The target is an OmpA family protein from Pseudoxanthomonas.

Target sequence: MSKKIAGLFLAALCGACTVARHANAQNDAPPTISGLEMAPINFKKGEPRNPESLNSSLDGDFAVAAINRDLLIVKKYRSLRFEILGFTDTEECAPSDCQKLSASRAEAVHGWLIAHGADPSSFKRVEGLGAEMPIADNSTEEGRSVNRRVEVNQVPSRSP

Starting minibinder: MSEEEVKEIKRVRDDFIKAYKKKKKKYSKVSGKDGEEIKKYMKRLKKNLKSFKKEVKEMLEEN

The two are predicted to dock like this:
């Protein structure tokens, strides 16, 4: 016979394609931390002029505190994934240059986080979005100063 | 977790609290159209502060 040959094929198929592997992939998606928002990191107008100038490019004590806060959170939650998105206001750059400035902001924050101990695998996307998605009114300097930022946002590992 | 790591975590928390309070004072006089958008922004930062205090408490309790 081989009951074992038939059983072996059946057991191999069951063992190779079973239960735990697919269930884990769909039902065990890493938790997102509902309500955990990362702090936006604000930049001085027109800065950085080069990626190595991050510290001098940050807009005041809050921006410095924000990047350090975000670092601790990224390091704590090793199973979470994040994206780093850079933004400009509408007046600090010519429209053709805002993409480049915002990308430089995102890359500077990304490099700083890695240099200070964040795992590179934590970051799925590093991108500049120019003057897109303002969070304050670009017609005032107070609003523009809020829009000059990097966001480090949670990225779910799977859609619901 | 070492004593130096604990001190650093507390320092980062305390610096964030201090910087938040300074920013809140800076924006307390903003009014009009810009004031509404800045109020929304400050509300987000207040949530960041509350969340961070919780996260730091958990970090310190894990060791």
């Amino acid at each position: 016979m081989s009951k074992k040959i038939a059983g072996l094929f059946l057991a191999a198929l069951c063992g190779a394609c079973t239960v735990a592997r697919h269930a884990n992939a769909q039902n065990d998606a890493p938790p997102t931390i509902s309500g955990l928002e990362m702090a936006p990191i604000n930049f001085k107008k027109g800065e950085p002029r080069n990626p190595e100038s991050l510290n001098s490019s940050l807009d005041g004590d809050f921006a410095v505190a924000a990047i350090n806060r975000d670092l601790l959170i990224v390091k704590k939650y090793r199973s979470l994934r994040f994206e780093i998105l850079g933004f400009t206001d509408t007046e600090e750059c010519a429209p053709s240059d805002c993409q480049k400035l915002s990308a430089s902001r995102a890359e500077a924050v990304h490099g700083w986080l890695i240099a200070h101990g964040a795992d590179p695998s934590s970051f799925k996307r590093v991108e500049g979005l120019g003057a897109e998605m303002p969070i304050a009114d670009n017609s005032t300097e107070e609003g523009r100063s809020v829009n000059r930022r990097v966001e480090v946002n949670q990225v779910p590992s799977r859609s619901p | 977790m070492s004593e130096e790591e604990v001190k650093e975590i507390k320092r980062v928390r305390d610096d964030f609290i201090k910087a938040y309070k300074k920013k809140k004072k800076k924006y307390s006089k903003v009014s009009g159209k810009d004031g509404e958008e800045i109020k929304k922004y400050m509300k987000r930062l207040k949530k960041n502060l509350k969340s961070f205090k919780k996260e730091v408490k958990e970090m310190l309790e894990e060791n």

Every structure and binding outcome here is a prediction, with no experimental measurement behind it.

Under the binder swaps K22Y, E37N and R44N, predicted affinity for the target goes down. K22 in helix 1 gives up its salt bridge to target D61, and R44 in helix 2 gives up those to target E37 and E151. Binder N37 adds target I135 to its contact with A136. The lost charge pairs are a plausible cause, though no swap is tested alone. The starting sequence remains the working design.

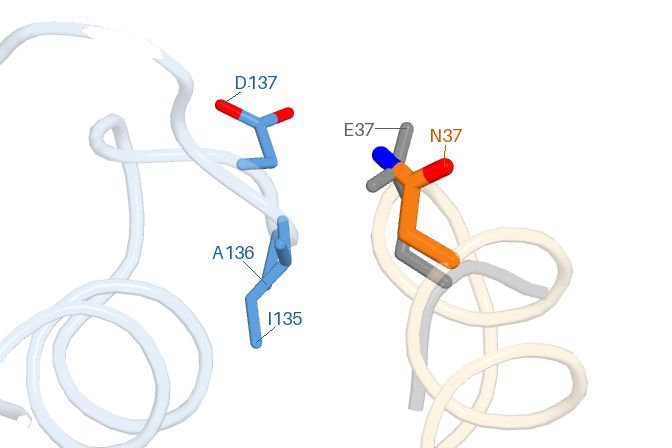
Binder E37N beside target I135, A136 and D137, with the old side chain gray, the new one orange and target residues blue. Here and below, any dashes link polar atoms that lie close in one sampled model; a bond that most other predictions lack is treated as absent in the text.

With F16V, R44K and E55I, the binder is likely on par with the working design. F16 lies against target A39, F62, A65, A66 and R69, whereas valine reaches only A65. K44 just grazes target E37, and I55 keeps target I73 and Y77 but loses the salt bridge to K76. New contacts elsewhere, including binder Y41 against target P40, may compensate. The swaps are not kept.

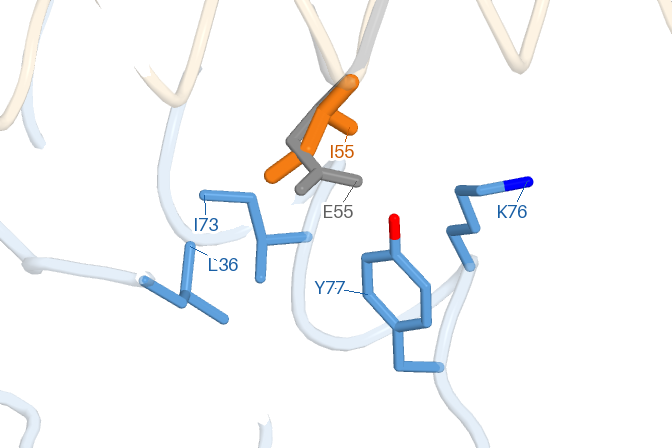
Binder E55I with target L36, I73, K76 and Y77.

Upon D15P, K33Y and E37P, the complex is predicted to form far less readily. Y33 loses the salt bridge to target D137, while the prolines keep the old contacts, faintly with target A65 at position 15 and with A136 at position 37. Proline cannot donate a backbone hydrogen bond, so placing one in each helix probably destabilizes the binder.

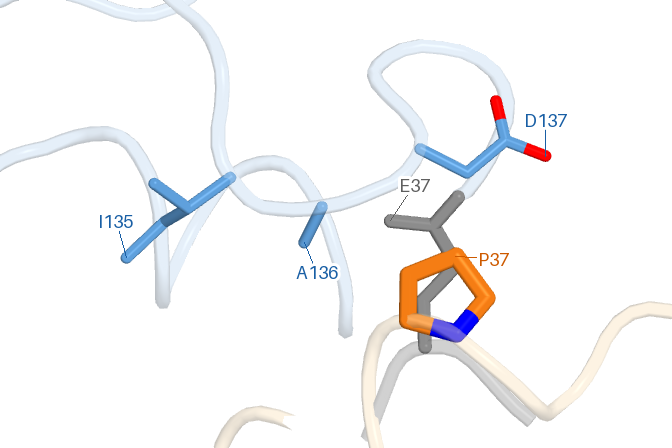
Binder E37P with target I135, A136 and D137.

Under K23E, computed affinity holds steady. Both lysine and glutamate rest against target F62, which suggests that this helix 1 position contributes through the carbon part of its side chain, whatever the charge at the tip. The working design keeps K23.

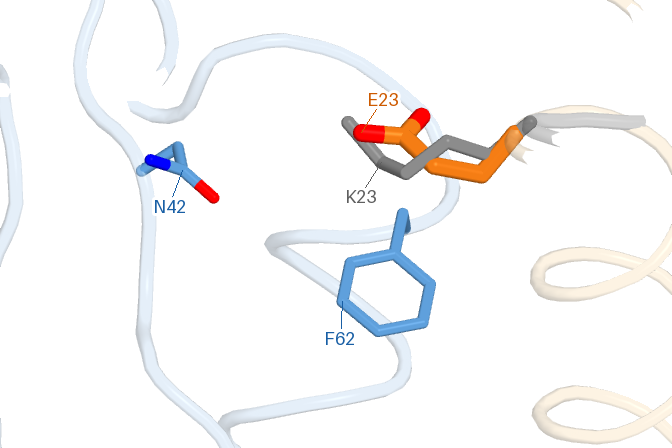
Binder K23E with target N42 and F62.

The K33E candidate is likely to bind about as well as the working design. Reversing this helix 2 charge removes the salt bridge to target D137 and leaves no lasting contact. That pair appears dispensable, and its loss is an unlikely explanation for the earlier drop with K33Y and the prolines.

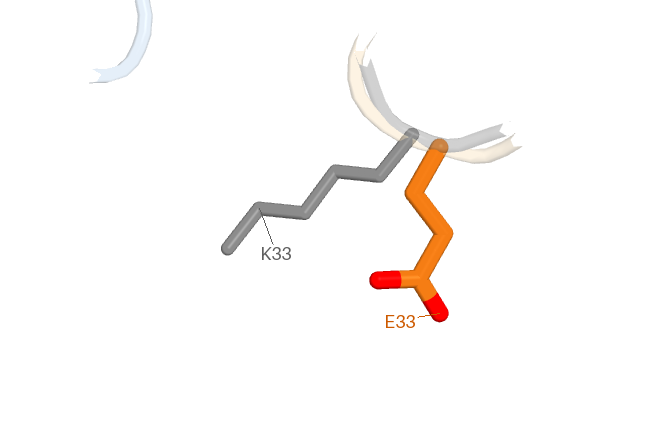
Binder K33E, with the old binder laid onto the new pose and no target residue close enough to draw.

Upon N48Q, the modelled complex forms less readily. N48, in the middle of helix 2, hydrogen bonds to the backbone of target E37 and contacts A39 and R69. Glutamine only leans on target E37, and nearby binder R44 loses target P40 and E151. The longer amide seems to fit poorly against this loop and to disturb its neighbor.

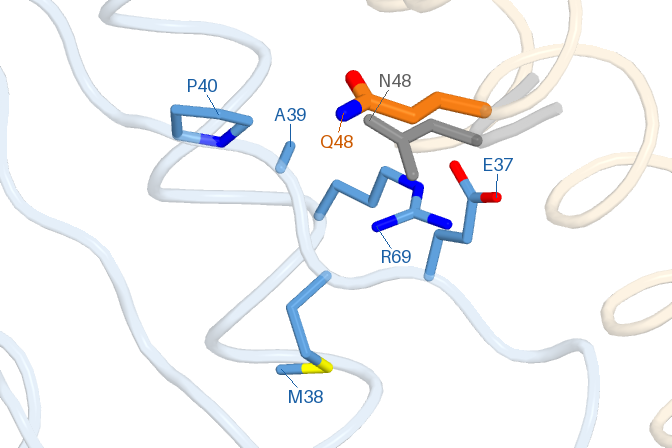
Binder N48Q with target E37, M38, A39, P40 and R69.

Under F52H, predicted affinity stays about level. Phenylalanine covers R69, L72 and I73 on a target helix, while the smaller, more polar histidine retains only R69. Binder E55 also loses target L36 and Y77. The contacts do not explain why this costs so little, and F52 stays.

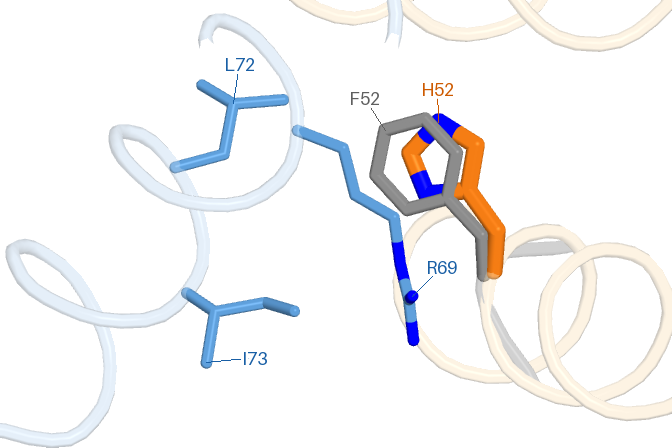
Binder F52H with target R69, L72 and I73.

With F16T, F52I and E55R, the binder is likely far poorer than the working design. No reliable bound arrangement emerges, so the new contacts are unknown. The candidate removes the aromatic rings at 16 and 52 together and puts a positive charge where E55 pairs with target K76. Lost packing and repulsion could both contribute.

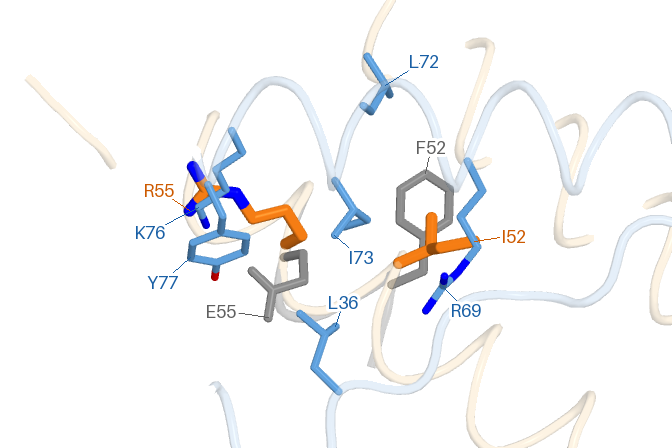
Binder E55R and F52I, laid onto the earlier design's pose, with target L36, R69, L72, I73, K76 and Y77.

Upon E58P, the complex is expected to form less readily. The glutamate, near the end of helix 2, makes a salt bridge with target K76, and proline makes no stable contact. Proline may also distort the helix, and farther along it binder R44 loses its contact with target P40.

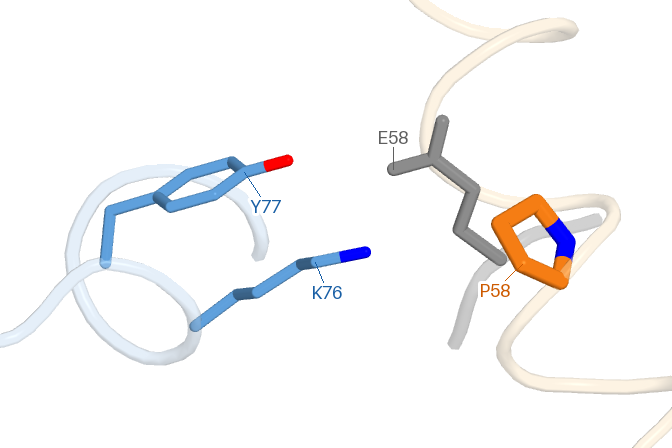
Binder E58P with target K76 and Y77.

Under V12L, F16Y and E62R, computed affinity falls. Binder V12 touches target N68 and L72, but leucine keeps only N68. Y16 holds most of the phenylalanine's contacts while losing target A39, and binder R62 loses a marginal contact with target K76. The larger helix 1 side chains may sit less well against the target helix, but their effects cannot be separated from the charge reversal.

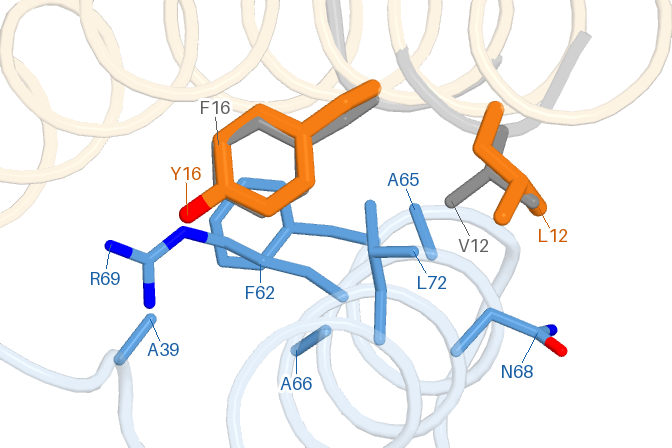
Binder F16Y and V12L with target A39, F62, A65, A66, N68, R69 and L72.

The E37S candidate is likely a better binder than the working design. The binder's glutamate lies against target A136, whereas serine settles against D137. A small, neutral side chain plausibly suits a loop that carries its own negative charge. Asparagine and proline also remove the charge, but their candidates include other swaps that could mask a benefit. E37S joins the working design.

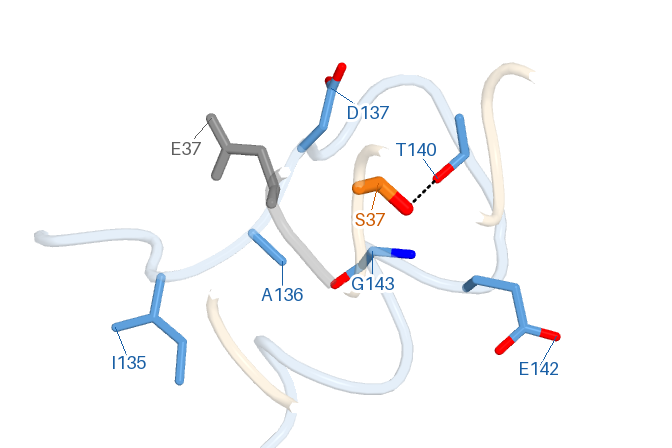
Binder E37S with target I135, A136, D137, T140, E142 and G143.

Upon Y41I, the predicted complex forms far less readily. Tyrosine hydrogen bonds to target N42 and rests on V146, and isoleucine keeps only the V146 contact. Binder R44 also loses target P40 and E151, and binder N48 loses A39. The ring's reach and its hydroxyl seem to hold this stretch of helix 2 in place.

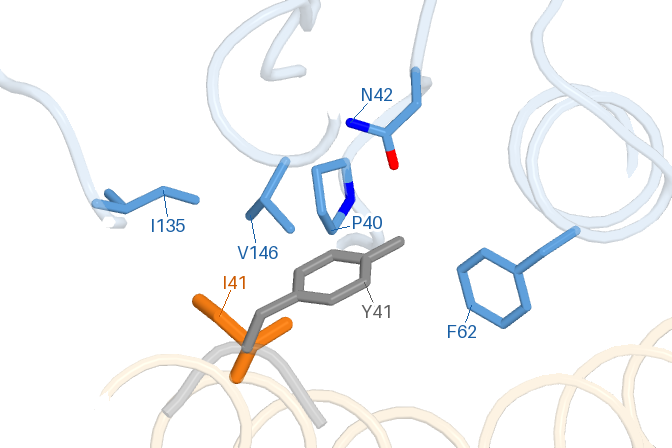
Binder Y41I with target P40, N42, F62, I135 and V146.

Under D34N, N48I and S51Q, modelled affinity goes up. N34 hydrogen bonds to target T140 and removes a negative charge near target E142. I48 trades hydrogen bonds for packing against target E37, A39 and R69, a spread of contacts that glutamine does not achieve. Q51 gives up serine's hydrogen bond to target R69 and only brushes G35, L36 and R69, while binder R44 gains a salt bridge to target E37. Less repulsion and closer packing may both help, but no swap can be credited alone. All three enter the working design.

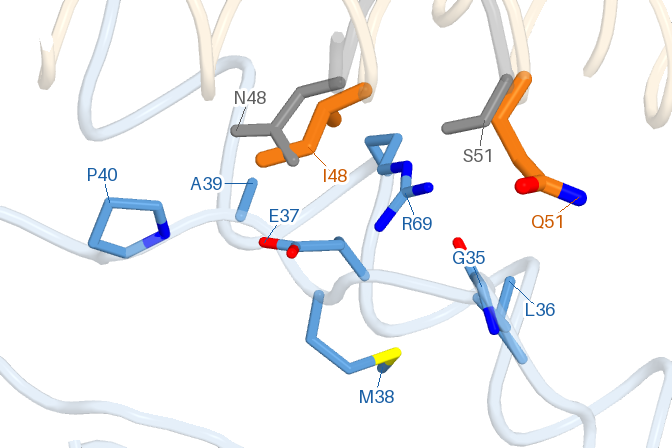
Binder N48I and S51Q with target G35, L36, E37, M38, A39, P40 and R69.

With F52L, predicted binding is on par with the working design. Leucine keeps target R69 and lets go of L72, while binder Q51 gains a hydrogen bond to R69. Together with the histidine result, this suggests that the position tolerates smaller side chains that still reach R69. The swap is not kept.

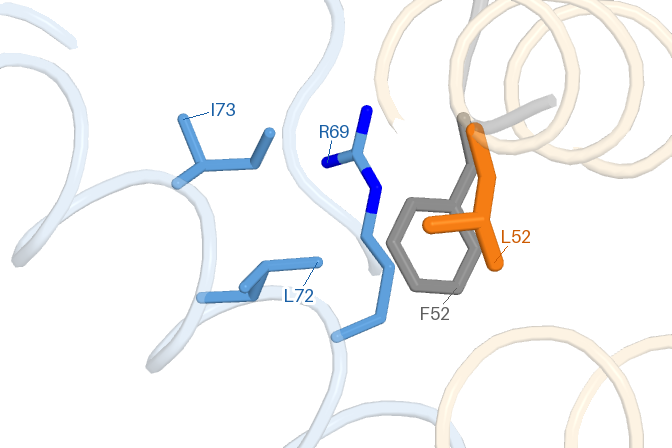
Binder F52L with target R69, L72 and I73.

Upon M59Y, the complex is expected to form less readily. Methionine, near the end of helix 2, lies against target L72 and K76, while tyrosine hardly reaches K76 and misses L72. A flexible chain probably follows this surface better than a rigid ring.

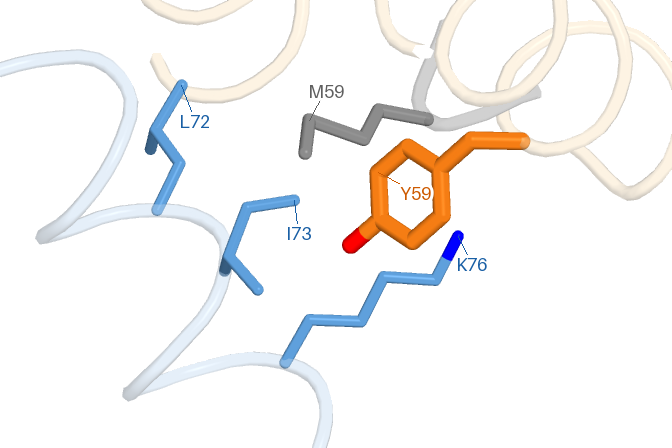
Binder M59Y with target L72, I73 and K76.

Under I9V, K23E and E55I, computed affinity holds steady. V9 still touches target L72, and E23 still touches F62. I55 replaces polar bonds to target K76 and Y77 with packing against both, and keeps I73. Binder E58 loses its salt bridge to K76 as binder E62 gains one, so that lysine still has an acidic partner. The working design is unchanged.

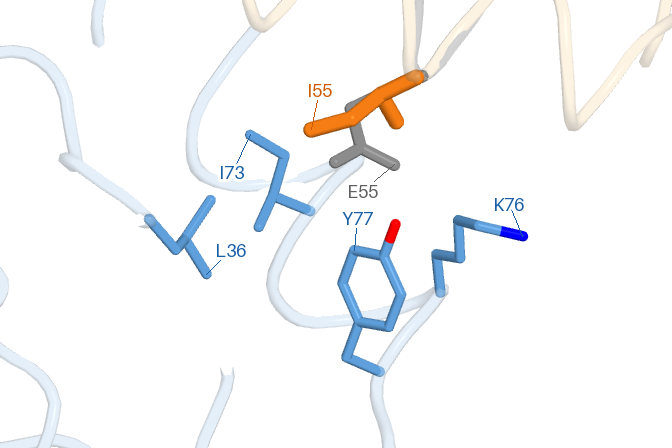
Binder E55I with target L36, I73, K76 and Y77.

The best design overall carries D34N, E37S, N48I and S51Q, and is predicted to bind better than the start, with a confidently modelled interface.

Final sequence: MSEEEVKEIKRVRDDFIKAYKKKKKKYSKVSGKNGESIKKYMKRLKKILKQFKKEVKEMLEEN

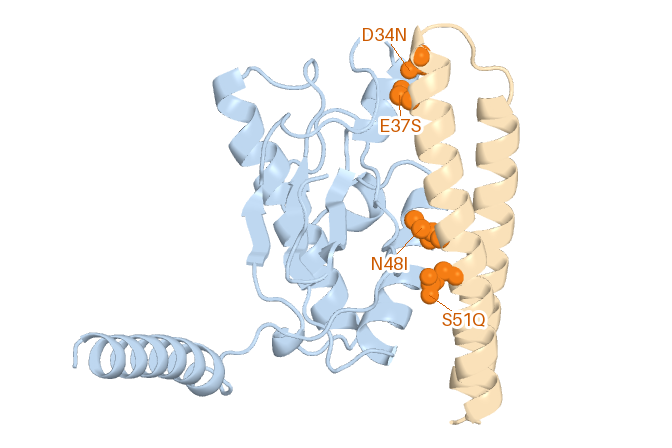
The final complex, with the target pale blue, the binder pale orange and the side chains that differ from the start as orange spheres.

The predictions favor a binder that lays nonpolar side chains along the target helix spanning F62 to K76. Binder I9, V12, F16, L45, F52 and M59 do this, with a flexible side chain preferred over tyrosine at 59. Positions 16 and 52 each tolerate a smaller residue in some candidates, but shrinking both alongside E55R fares very badly.

Against the target's loops, the clearest preference is for tyrosine at binder position 41, reaching target N42 and V146. The predictions also favor serine at 37 beside target A136 and D137, and, as a set, asparagine at 34, isoleucine at 48 and glutamine at 51.

The favored charge pattern keeps binder K22 near target D61, a basic residue at 44 near target E37 and E151, and an acidic partner for target K76, although none of these pairs is shown to be essential alone. The charges at binder positions 23 and 33 matter little, and isoleucine is tolerated at 55. The predictions argue against proline within the helices, isoleucine at 41, glutamine at 48 and, more tentatively, bulkier residues at 12 and 16 or acidic residues facing target D137 and E142.